# A minibinder on the helical face of a MarR-family regulator

The binder covers a largely nonpolar surface formed by the last two helices of its target, a MarR-family DNA-binding transcriptional regulator from Litchfieldia. The target's N-terminal tail borders this surface on one side and a patch of charged side chains on another. The binder, a 90-residue miniprotein, lays its helix 2 across the middle, with helices 3 and 5 at the edges.

Target sequence: MNSKLNQNFRLNNYTISYEQWQVLSRLYEQDGLTQSQLAIKIERDQGSISRLIDNMLKQELVTRQSNENDRRINHIYLTDLSKNIREDLEKLALKTISQATQNMSKEQLQTCLQMLDQIRDNLE

Starting binder sequence: SIKKLAKMSDKELLEFLANLATAIYIAPILEGDPGPIKKAKKFVKAFAKEVKKRKSPLVKEAIKIFEKFLDNGGDDEYLKKLLKVAKKAN

Here is the predicted structure of the unmutated complex.
Amino acid sequence: MNSKLNQNFRLNNYTISYEQWQVLSRLYEQDGLTQSQLAIKIERDQGSISRLIDNMLKQELVTRQSNENDRRINHIYLTDLSKNIREDLEKLALKTISQATQNMSKEQLQTCLQMLDQIRDNLE
Amino acid sequence: SIKKLAKMSDKELLEFLANLATAIYIAPILEGDPGPIKKAKKFVKAFAKEVKKRKSPLVKEAIKIFEKFLDNGGDDEYLKKLLKVAKKAN
């Protein structure tokens, strides 16, 4: 989907997809989210999130731990690998935005961020 | 709102679409939040009849690009195309 973000990650030796970045971003904010909570936050159905998480497990980007009281609930945690690369990935994400929005002023970016808040609250 | 969009000049509408698309592009990259794309699709559907009445070729082109931008998950290639069309109005 976002080919420029994927390209910037690949050029810096990270094999992290746009969708995997969305998961990592959420976990960087709040580690230990359940697989169901992640599905809601990144707007994916259960089959799609399950495949995404399985791939991230194989890449050692996350771990999965069953809830002690209900084994149907799976908590997703960052690995040391994911924690160690956080700063690099965040810098590459900002670079991607800068490249895609070409020469936008600081004021234009602030306006866009304000519009984003309005979209989240109530875009009529 | 829908009424505000209907009252905008063609230039104002192009700038609005460019800024809105940029905001939608940023959210999943900075915050891992693709939610604005889904809300924007509902917004465009609600306004489609009013916005498509515009006869300007640039406005017609921008709307088509914006719809493709949303349908492709806020892709950077469609954002680039939309920003280029919006600059032509200036």

All structures here are computed rather than measured, so every effect on binding is a prediction. Each mutant is made from, and compared with, the best design so far, called the incumbent. Mutations are always in the binder.

## The target's C-terminal helix

The first mutant is K39Y, in helix 3. The original lysine lies along target I119 and hydrogen-bonds to the backbone of target R120. The mutation probably leaves the binder holding the target less tightly, as modelled. The tyrosine rests against target R120 and L123 without that bond, while helix 2 trades contacts with target C112 and M115 for others with T101, L109 and L116. A flexible cation may suit the end of a target helix, where backbone carbonyls are exposed, better than a ring does.

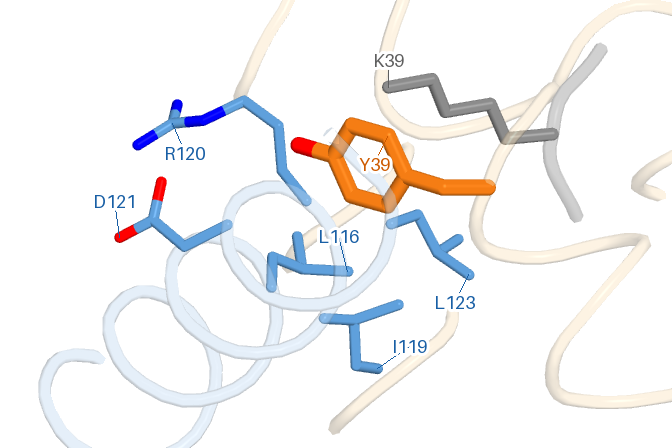
K39Y beside target I119, R120 and L123, with the old side chain gray, the new one orange and target residues blue. Each close-up shows one of several predicted models, with close polar atoms joined by dashes; the text counts only contacts that most of the models share.

A27N replaces a helix 2 alanine that sits against target L116. This mutant is expected to bind far less tightly than the incumbent, and it cannot be placed reliably on the target. Asparagine is larger and polar, and a leucine surface presumably offers its amide no hydrogen-bonding partner.

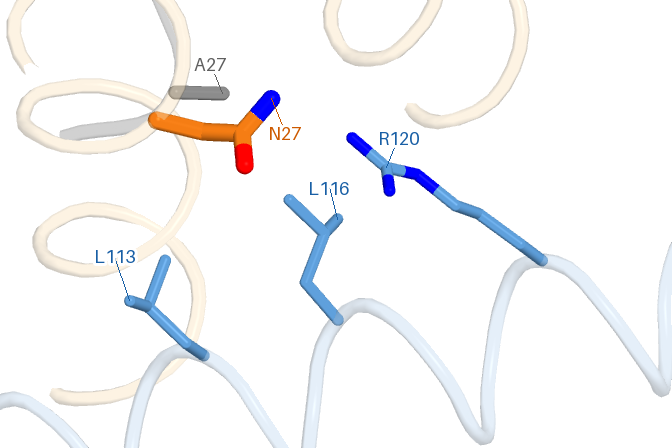
A27N with target L113, L116 and R120.

## The N-terminal tail and the central helix

G73D changes a loop glycine that only grazes target M1 and Y18. Here the binder ends up binding better in the prediction, and the mutant becomes the incumbent. The aspartate hydrogen-bonds to the backbone of target M1. Elsewhere, binder K38 gains a salt bridge to target E43 and binder L83 reaches target M104, though binder D76 loses a backbone bond to target S3. A carboxylate plausibly suits the exposed backbone at the start of the target chain.

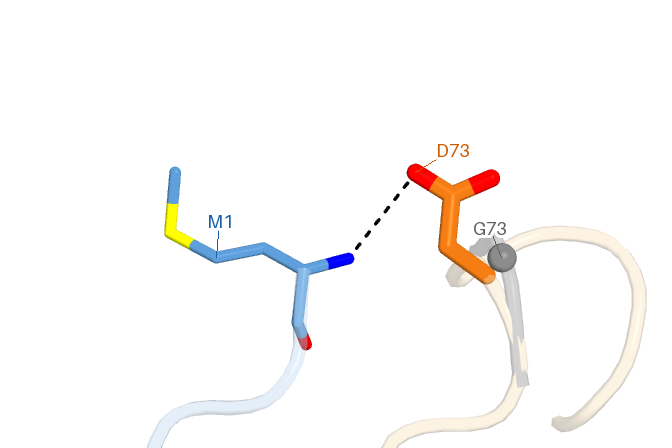
G73D next to target M1.

T22G and Y25F come together in helix 2, where the threonine touches target M104 and C112 and the tyrosine touches target N2, I97 and A100. The pair seems to diminish predicted affinity. Glycine scarcely reaches target C112, and phenylalanine keeps target I97 and A100 but loses N2. Both mutations remove contacting atoms, and glycine also tends to destabilize helices, so either could be responsible.

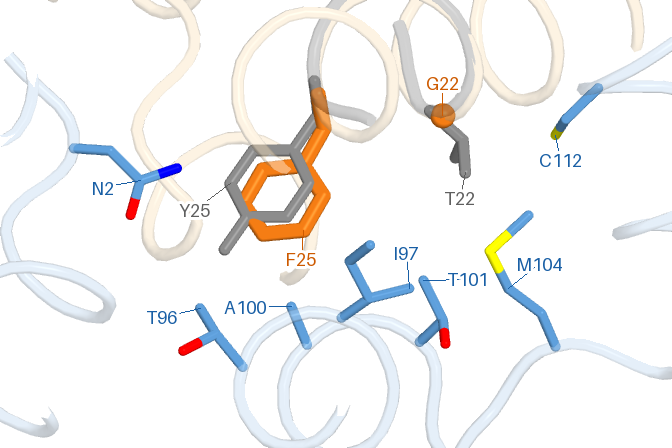
Y25F and T22G with target N2, I97, A100, M104 and C112.

The next mutant combines A23L, at an alanine lying against target C112 and L116, with I37V, at a helix 3 position without lasting target contact. With both in place, the target is predicted to be engaged far worse than by the incumbent, and no dependable binding arrangement emerges. Leucine may be too large for the space between the helices, although the valine's share is not isolated.

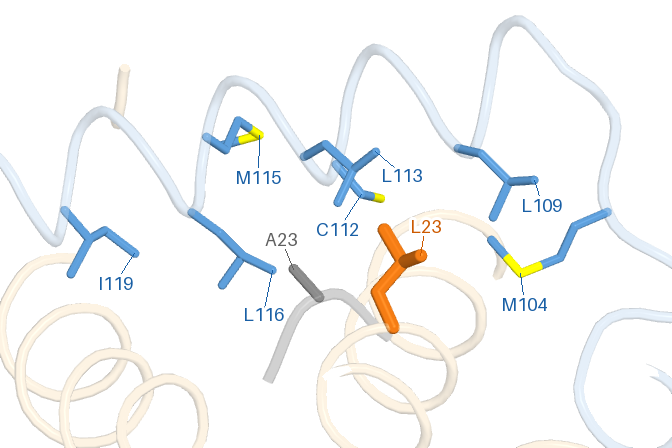
A23L among target C112, M115, L116 and I119.

K39E is paired with L83V. In this incumbent the lysine hydrogen-bonds to the backbone of target I119 and R120, and the helix 5 leucine touches target M104. According to the prediction, the pair makes the binder far worse at holding the target, with its position left uncertain. Glutamate cannot donate those bonds and might be repelled by the carbonyls, while valine may fall short of the methionine.

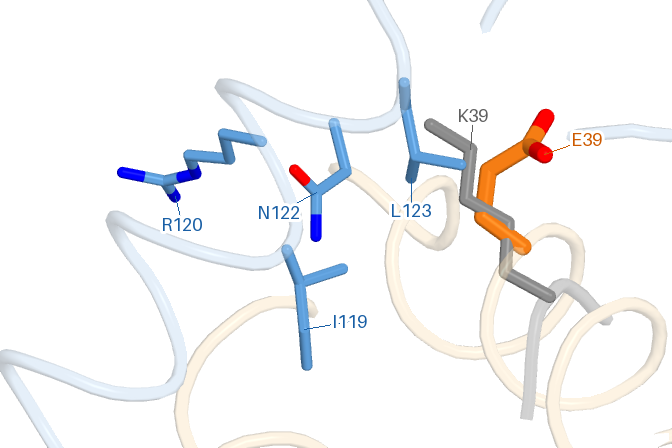
K39E near target I119, R120 and L123.

## The polar edges

G35K adds a side chain early in helix 3, where the glycine just brushes target E43. It probably leaves the binder attached less tightly, the model indicates. The lysine lies against target E43 and hydrogen-bonds to the backbone of target K41, but also comes close to target R26. In this arrangement, repulsion from the arginine may outweigh the new contacts.

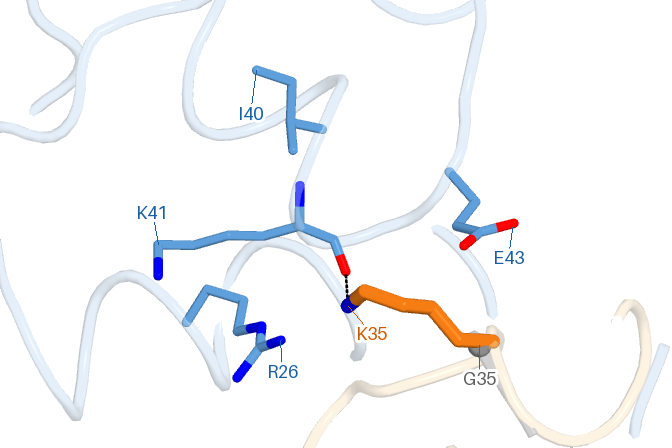
G35K with target R26, K41 and E43.

L30I alters a helix 2 leucine in faint contact with target L94 and I97, and its partner D75E lengthens a loop aspartate bonded to the backbone of target S3. This mutant is expected to bind less tightly than the incumbent. The isoleucine meets target I97, and the glutamate hydrogen-bonds to target N2 and S3. However, binder D76 loses its bond to target S3, binder I29 and P34 lose contacts, and binder D33 approaches the like-charged target E43. The local gains appear to be paid for elsewhere.

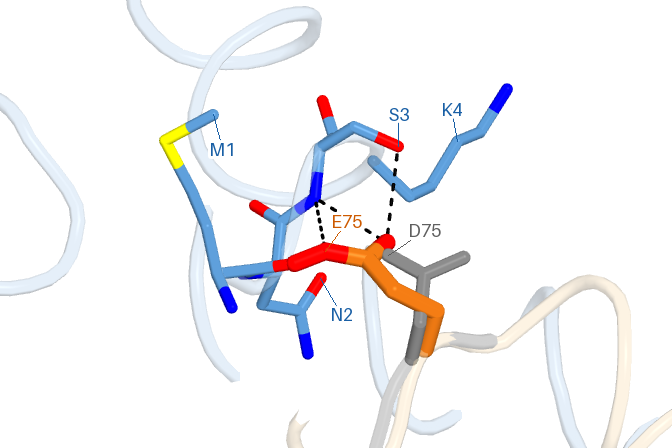
D75E beside target M1, N2, S3 and K4.

D76P replaces a helix 5 aspartate that hydrogen-bonds to target S3 and the backbone of target K4. The binder ends up with far worse computed binding. Proline makes only glancing contact with target A100, and neighboring binder D75 also lets go of target S3. Having neither a carboxylate nor a backbone NH, proline likely dismantles the polar network holding the tail.

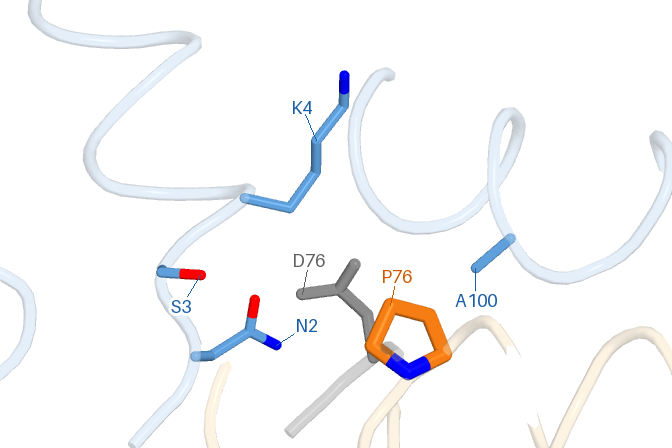
D76P with target S3, K4 and A100.

P34I and D75A affect opposite edges. The proline touches target Q22, I42 and E43, and the aspartate bonds to the backbone of target S3. Together they seem to diminish predicted affinity sharply. Isoleucine keeps target I42 and E43 but not Q22, and alanine merely skims target M1. The loss could reflect a weaker hold on the tail, a less rigid start to helix 3, or both.

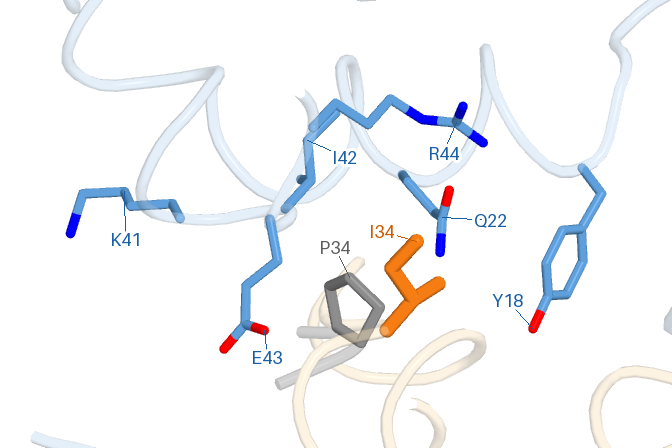
P34I with target Q22, I42 and E43.

## Helix 2 and its neighbors on the nonpolar face

Y25F now appears alone, removing the hydroxyl from the tyrosine that touches target N2, I97 and A100. With it in place, the target is engaged worse than by the incumbent, as computed. The ring again keeps target I97 and A100 but loses N2, and binder L83 leaves target M104. The hydroxyl apparently helps the side chain reach from the nonpolar face to the polar tail. This mutation could explain the earlier loss without any contribution from T22G.

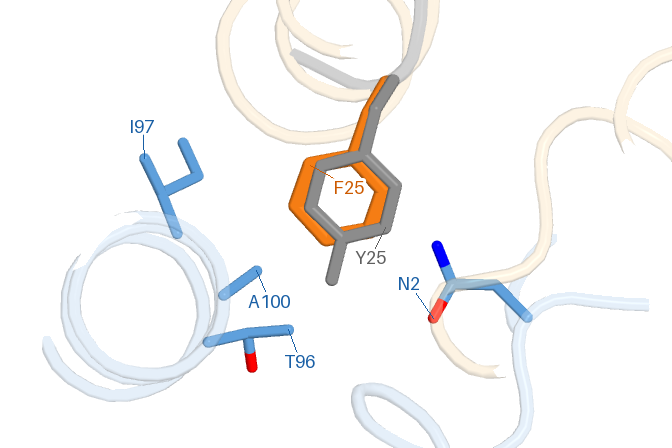
Y25F with target N2, I97 and A100.

T22L enlarges the threonine against target M104 and C112. Alongside it, I29V shortens an isoleucine that touches target L5, A93 and I97 and makes a backbone hydrogen bond to target W21. The prediction is that the pair makes the binder worse at holding the target. Leucine adds target T101, and valine adds target N2 and T96, but binder D33 loses its salt bridge to target R26 and binder P34 leaves target E43. These mixed changes do not clearly explain the result.

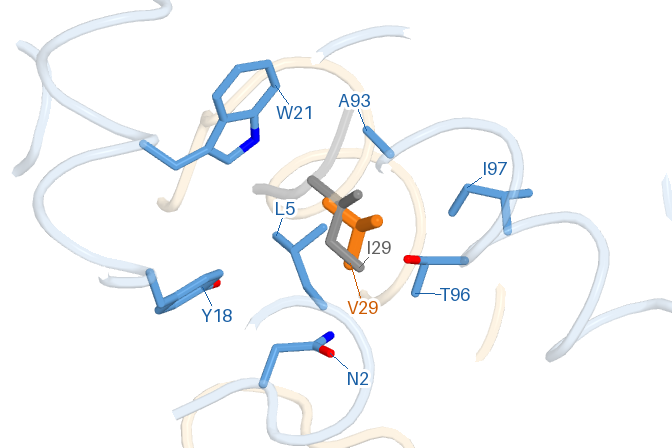
I29V among target N2, L5, W21, A93, T96 and I97.

I29V returns with G35K, starting from the same isoleucine against target L5, A93 and I97 and the same glycine near target E43. The pair probably leaves the binder holding on more tightly, by the model's estimate, and both mutations are carried forward. Valine keeps the backbone bond to target W21 and touches target T96 and I97. Lysine lies against target K41 and E43, now without the close approach to R26, to which binder E31 gains a backbone bond. Since G35K alone was unfavorable, valine may allow a seating that accommodates the lysine. The binder D33 salt bridge to target R26 is lost here too, so that loss need not be decisive.

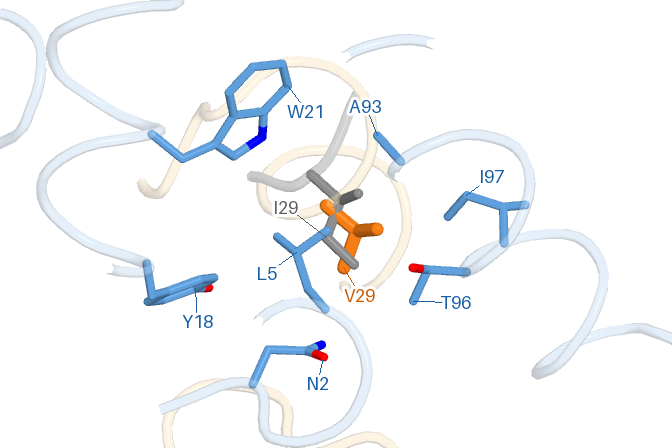
I29V with target L5, W21, A93, T96 and I97.

E31Y replaces a glutamate that forms a salt bridge with target R120 and a backbone bond to target R26. It comes with L83I, at a leucine that now only grazes target A100. This mutant is expected to bind more tightly than the incumbent, and it takes over. Tyrosine retains the backbone bond and lies against target L116 and R120, isoleucine contacts target N103 and M104, and binder N19 gains a hydrogen bond to target Q108. A ring covering both leucine and arginine may be worth more than an exposed salt bridge, but the credit cannot be divided between the mutations.

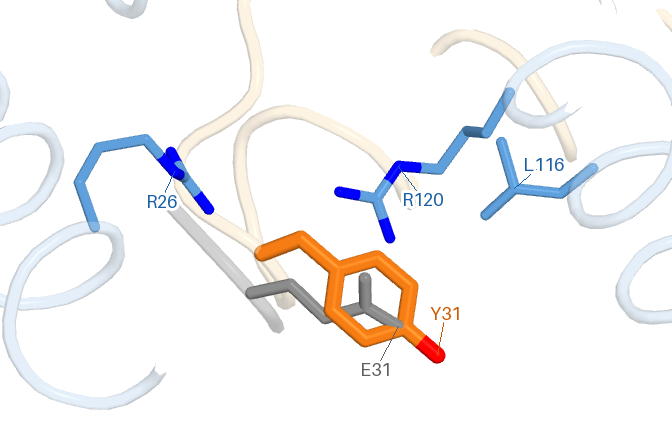
E31Y with target R26, L116 and R120.

N19L replaces that asparagine, which also touches target C112, while K87N shortens a helix 5 lysine bonded to the backbone of target N103. The binder ends up binding about as well as before in the model, and the incumbent stays. Leucine spreads over target Q108, T111, C112 and M115, and the new asparagine preserves the bond to target N103. Added nonpolar contact may roughly offset the lost bond to target Q108.

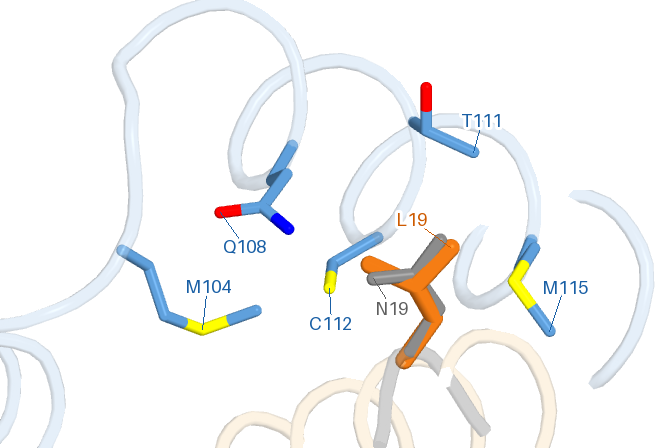
N19L with target Q108, T111, C112 and M115.

Y25L and L30F change the tyrosine against target I97 and A100 and the leucine against target L94 and I97. The combination seems to diminish predicted affinity greatly, and the model finds no trustworthy complex. Shrinking one side chain while enlarging the other may spoil the fit around target I97, though either could suffice.

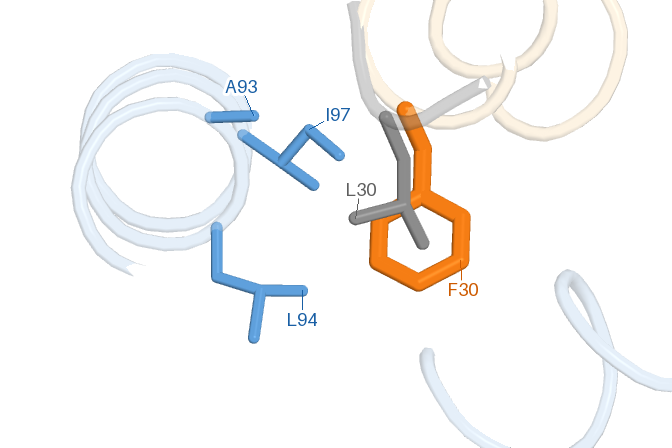
L30F beside target A93, L94 and I97.

## Helix 3 and the turn before it

I37V and K39Y are combined where the isoleucine hardly reaches target M1 and the lysine now rests on target L123. With these in place, the target is predicted to be engaged worse than by the incumbent. Valine has no persistent contact, tyrosine still touches target L123, and the binder's N19 and L30 lose target Q108 and I97, respectively. The result echoes K39Y alone. Because this lysine had no backbone bond to lose, its charge or flexibility may matter in itself.

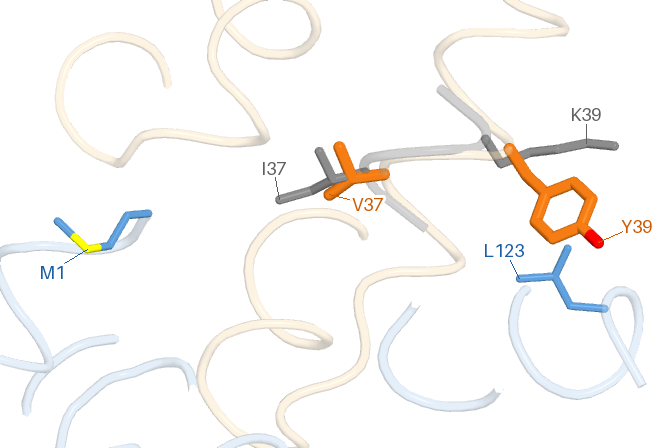
K39Y and I37V with target L123 and M1.

G32D replaces the loop glycine whose backbone bonds to target R26, and K39M removes the charge from the lysine against target L123. According to the prediction, the pair makes the binder far worse at holding the target, with no credible placement. The turn may require a backbone shape that favors glycine, despite the nearby arginine's appeal to an aspartate, but the missing lysine could also contribute.

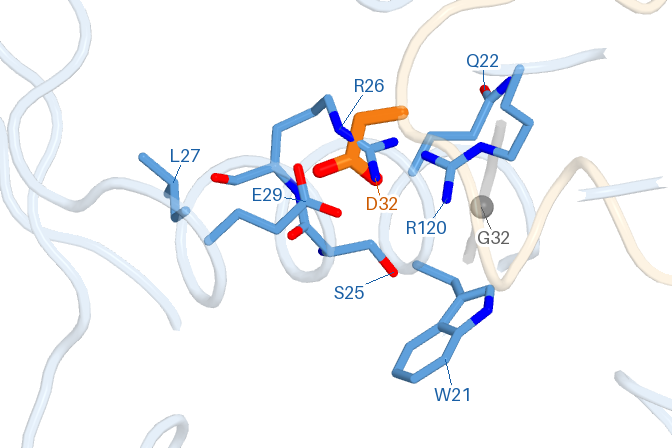
G32D laid onto the earlier design's pose, near target Q22, S25, R26 and R120.

## What the target asks of a binder

The best design carries I29V, E31Y, G35K, G73D and L83I. It is predicted to bind far better than the starting design, and its interface is modelled with confidence.

Final binder sequence: SIKKLAKMSDKELLEFLANLATAIYIAPVLYGDPKPIKKAKKFVKAFAKEVKKRKSPLVKEAIKIFEKFLDNDGDDEYLKKLIKVAKKAN

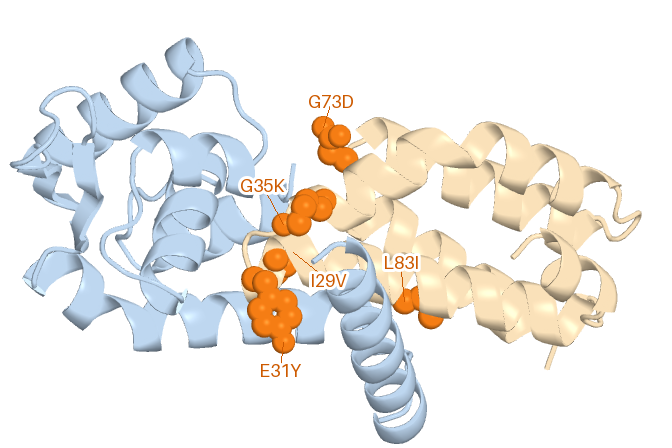
The whole final complex, with the target pale blue, the binder pale orange and side chains that differ from the start as orange spheres.

The predictions favor a closely fitted helix 2. The binder's F16, L20 and A23 cover target M115, its T22 meets target M104 and C112, and its Y25, I26, V29 and L30 surround target I97. Binder position 27, and probably 23, should stay small, and position 25 prefers tyrosine to phenylalanine. Position 19 appears to accept either a hydrogen-bonding or a nonpolar side chain.

At the edges, the predictions favor aspartates at binder positions 73, 75 and 76 for the target's N-terminal tail, and lysine at 39 for its C-terminal helix. Binder G32 and P34 are best retained near target R26 and I42. Two pairs are supported only as pairs: V29 with K35, and Y31 with I83, the latter placing a ring over target L116 and R120 and a branched side chain against target M104.

The changes to avoid are added bulk or polarity at the helix 2 alanines, proline at binder position 76, replacement of binder K39, and a positive charge brought close to target R26.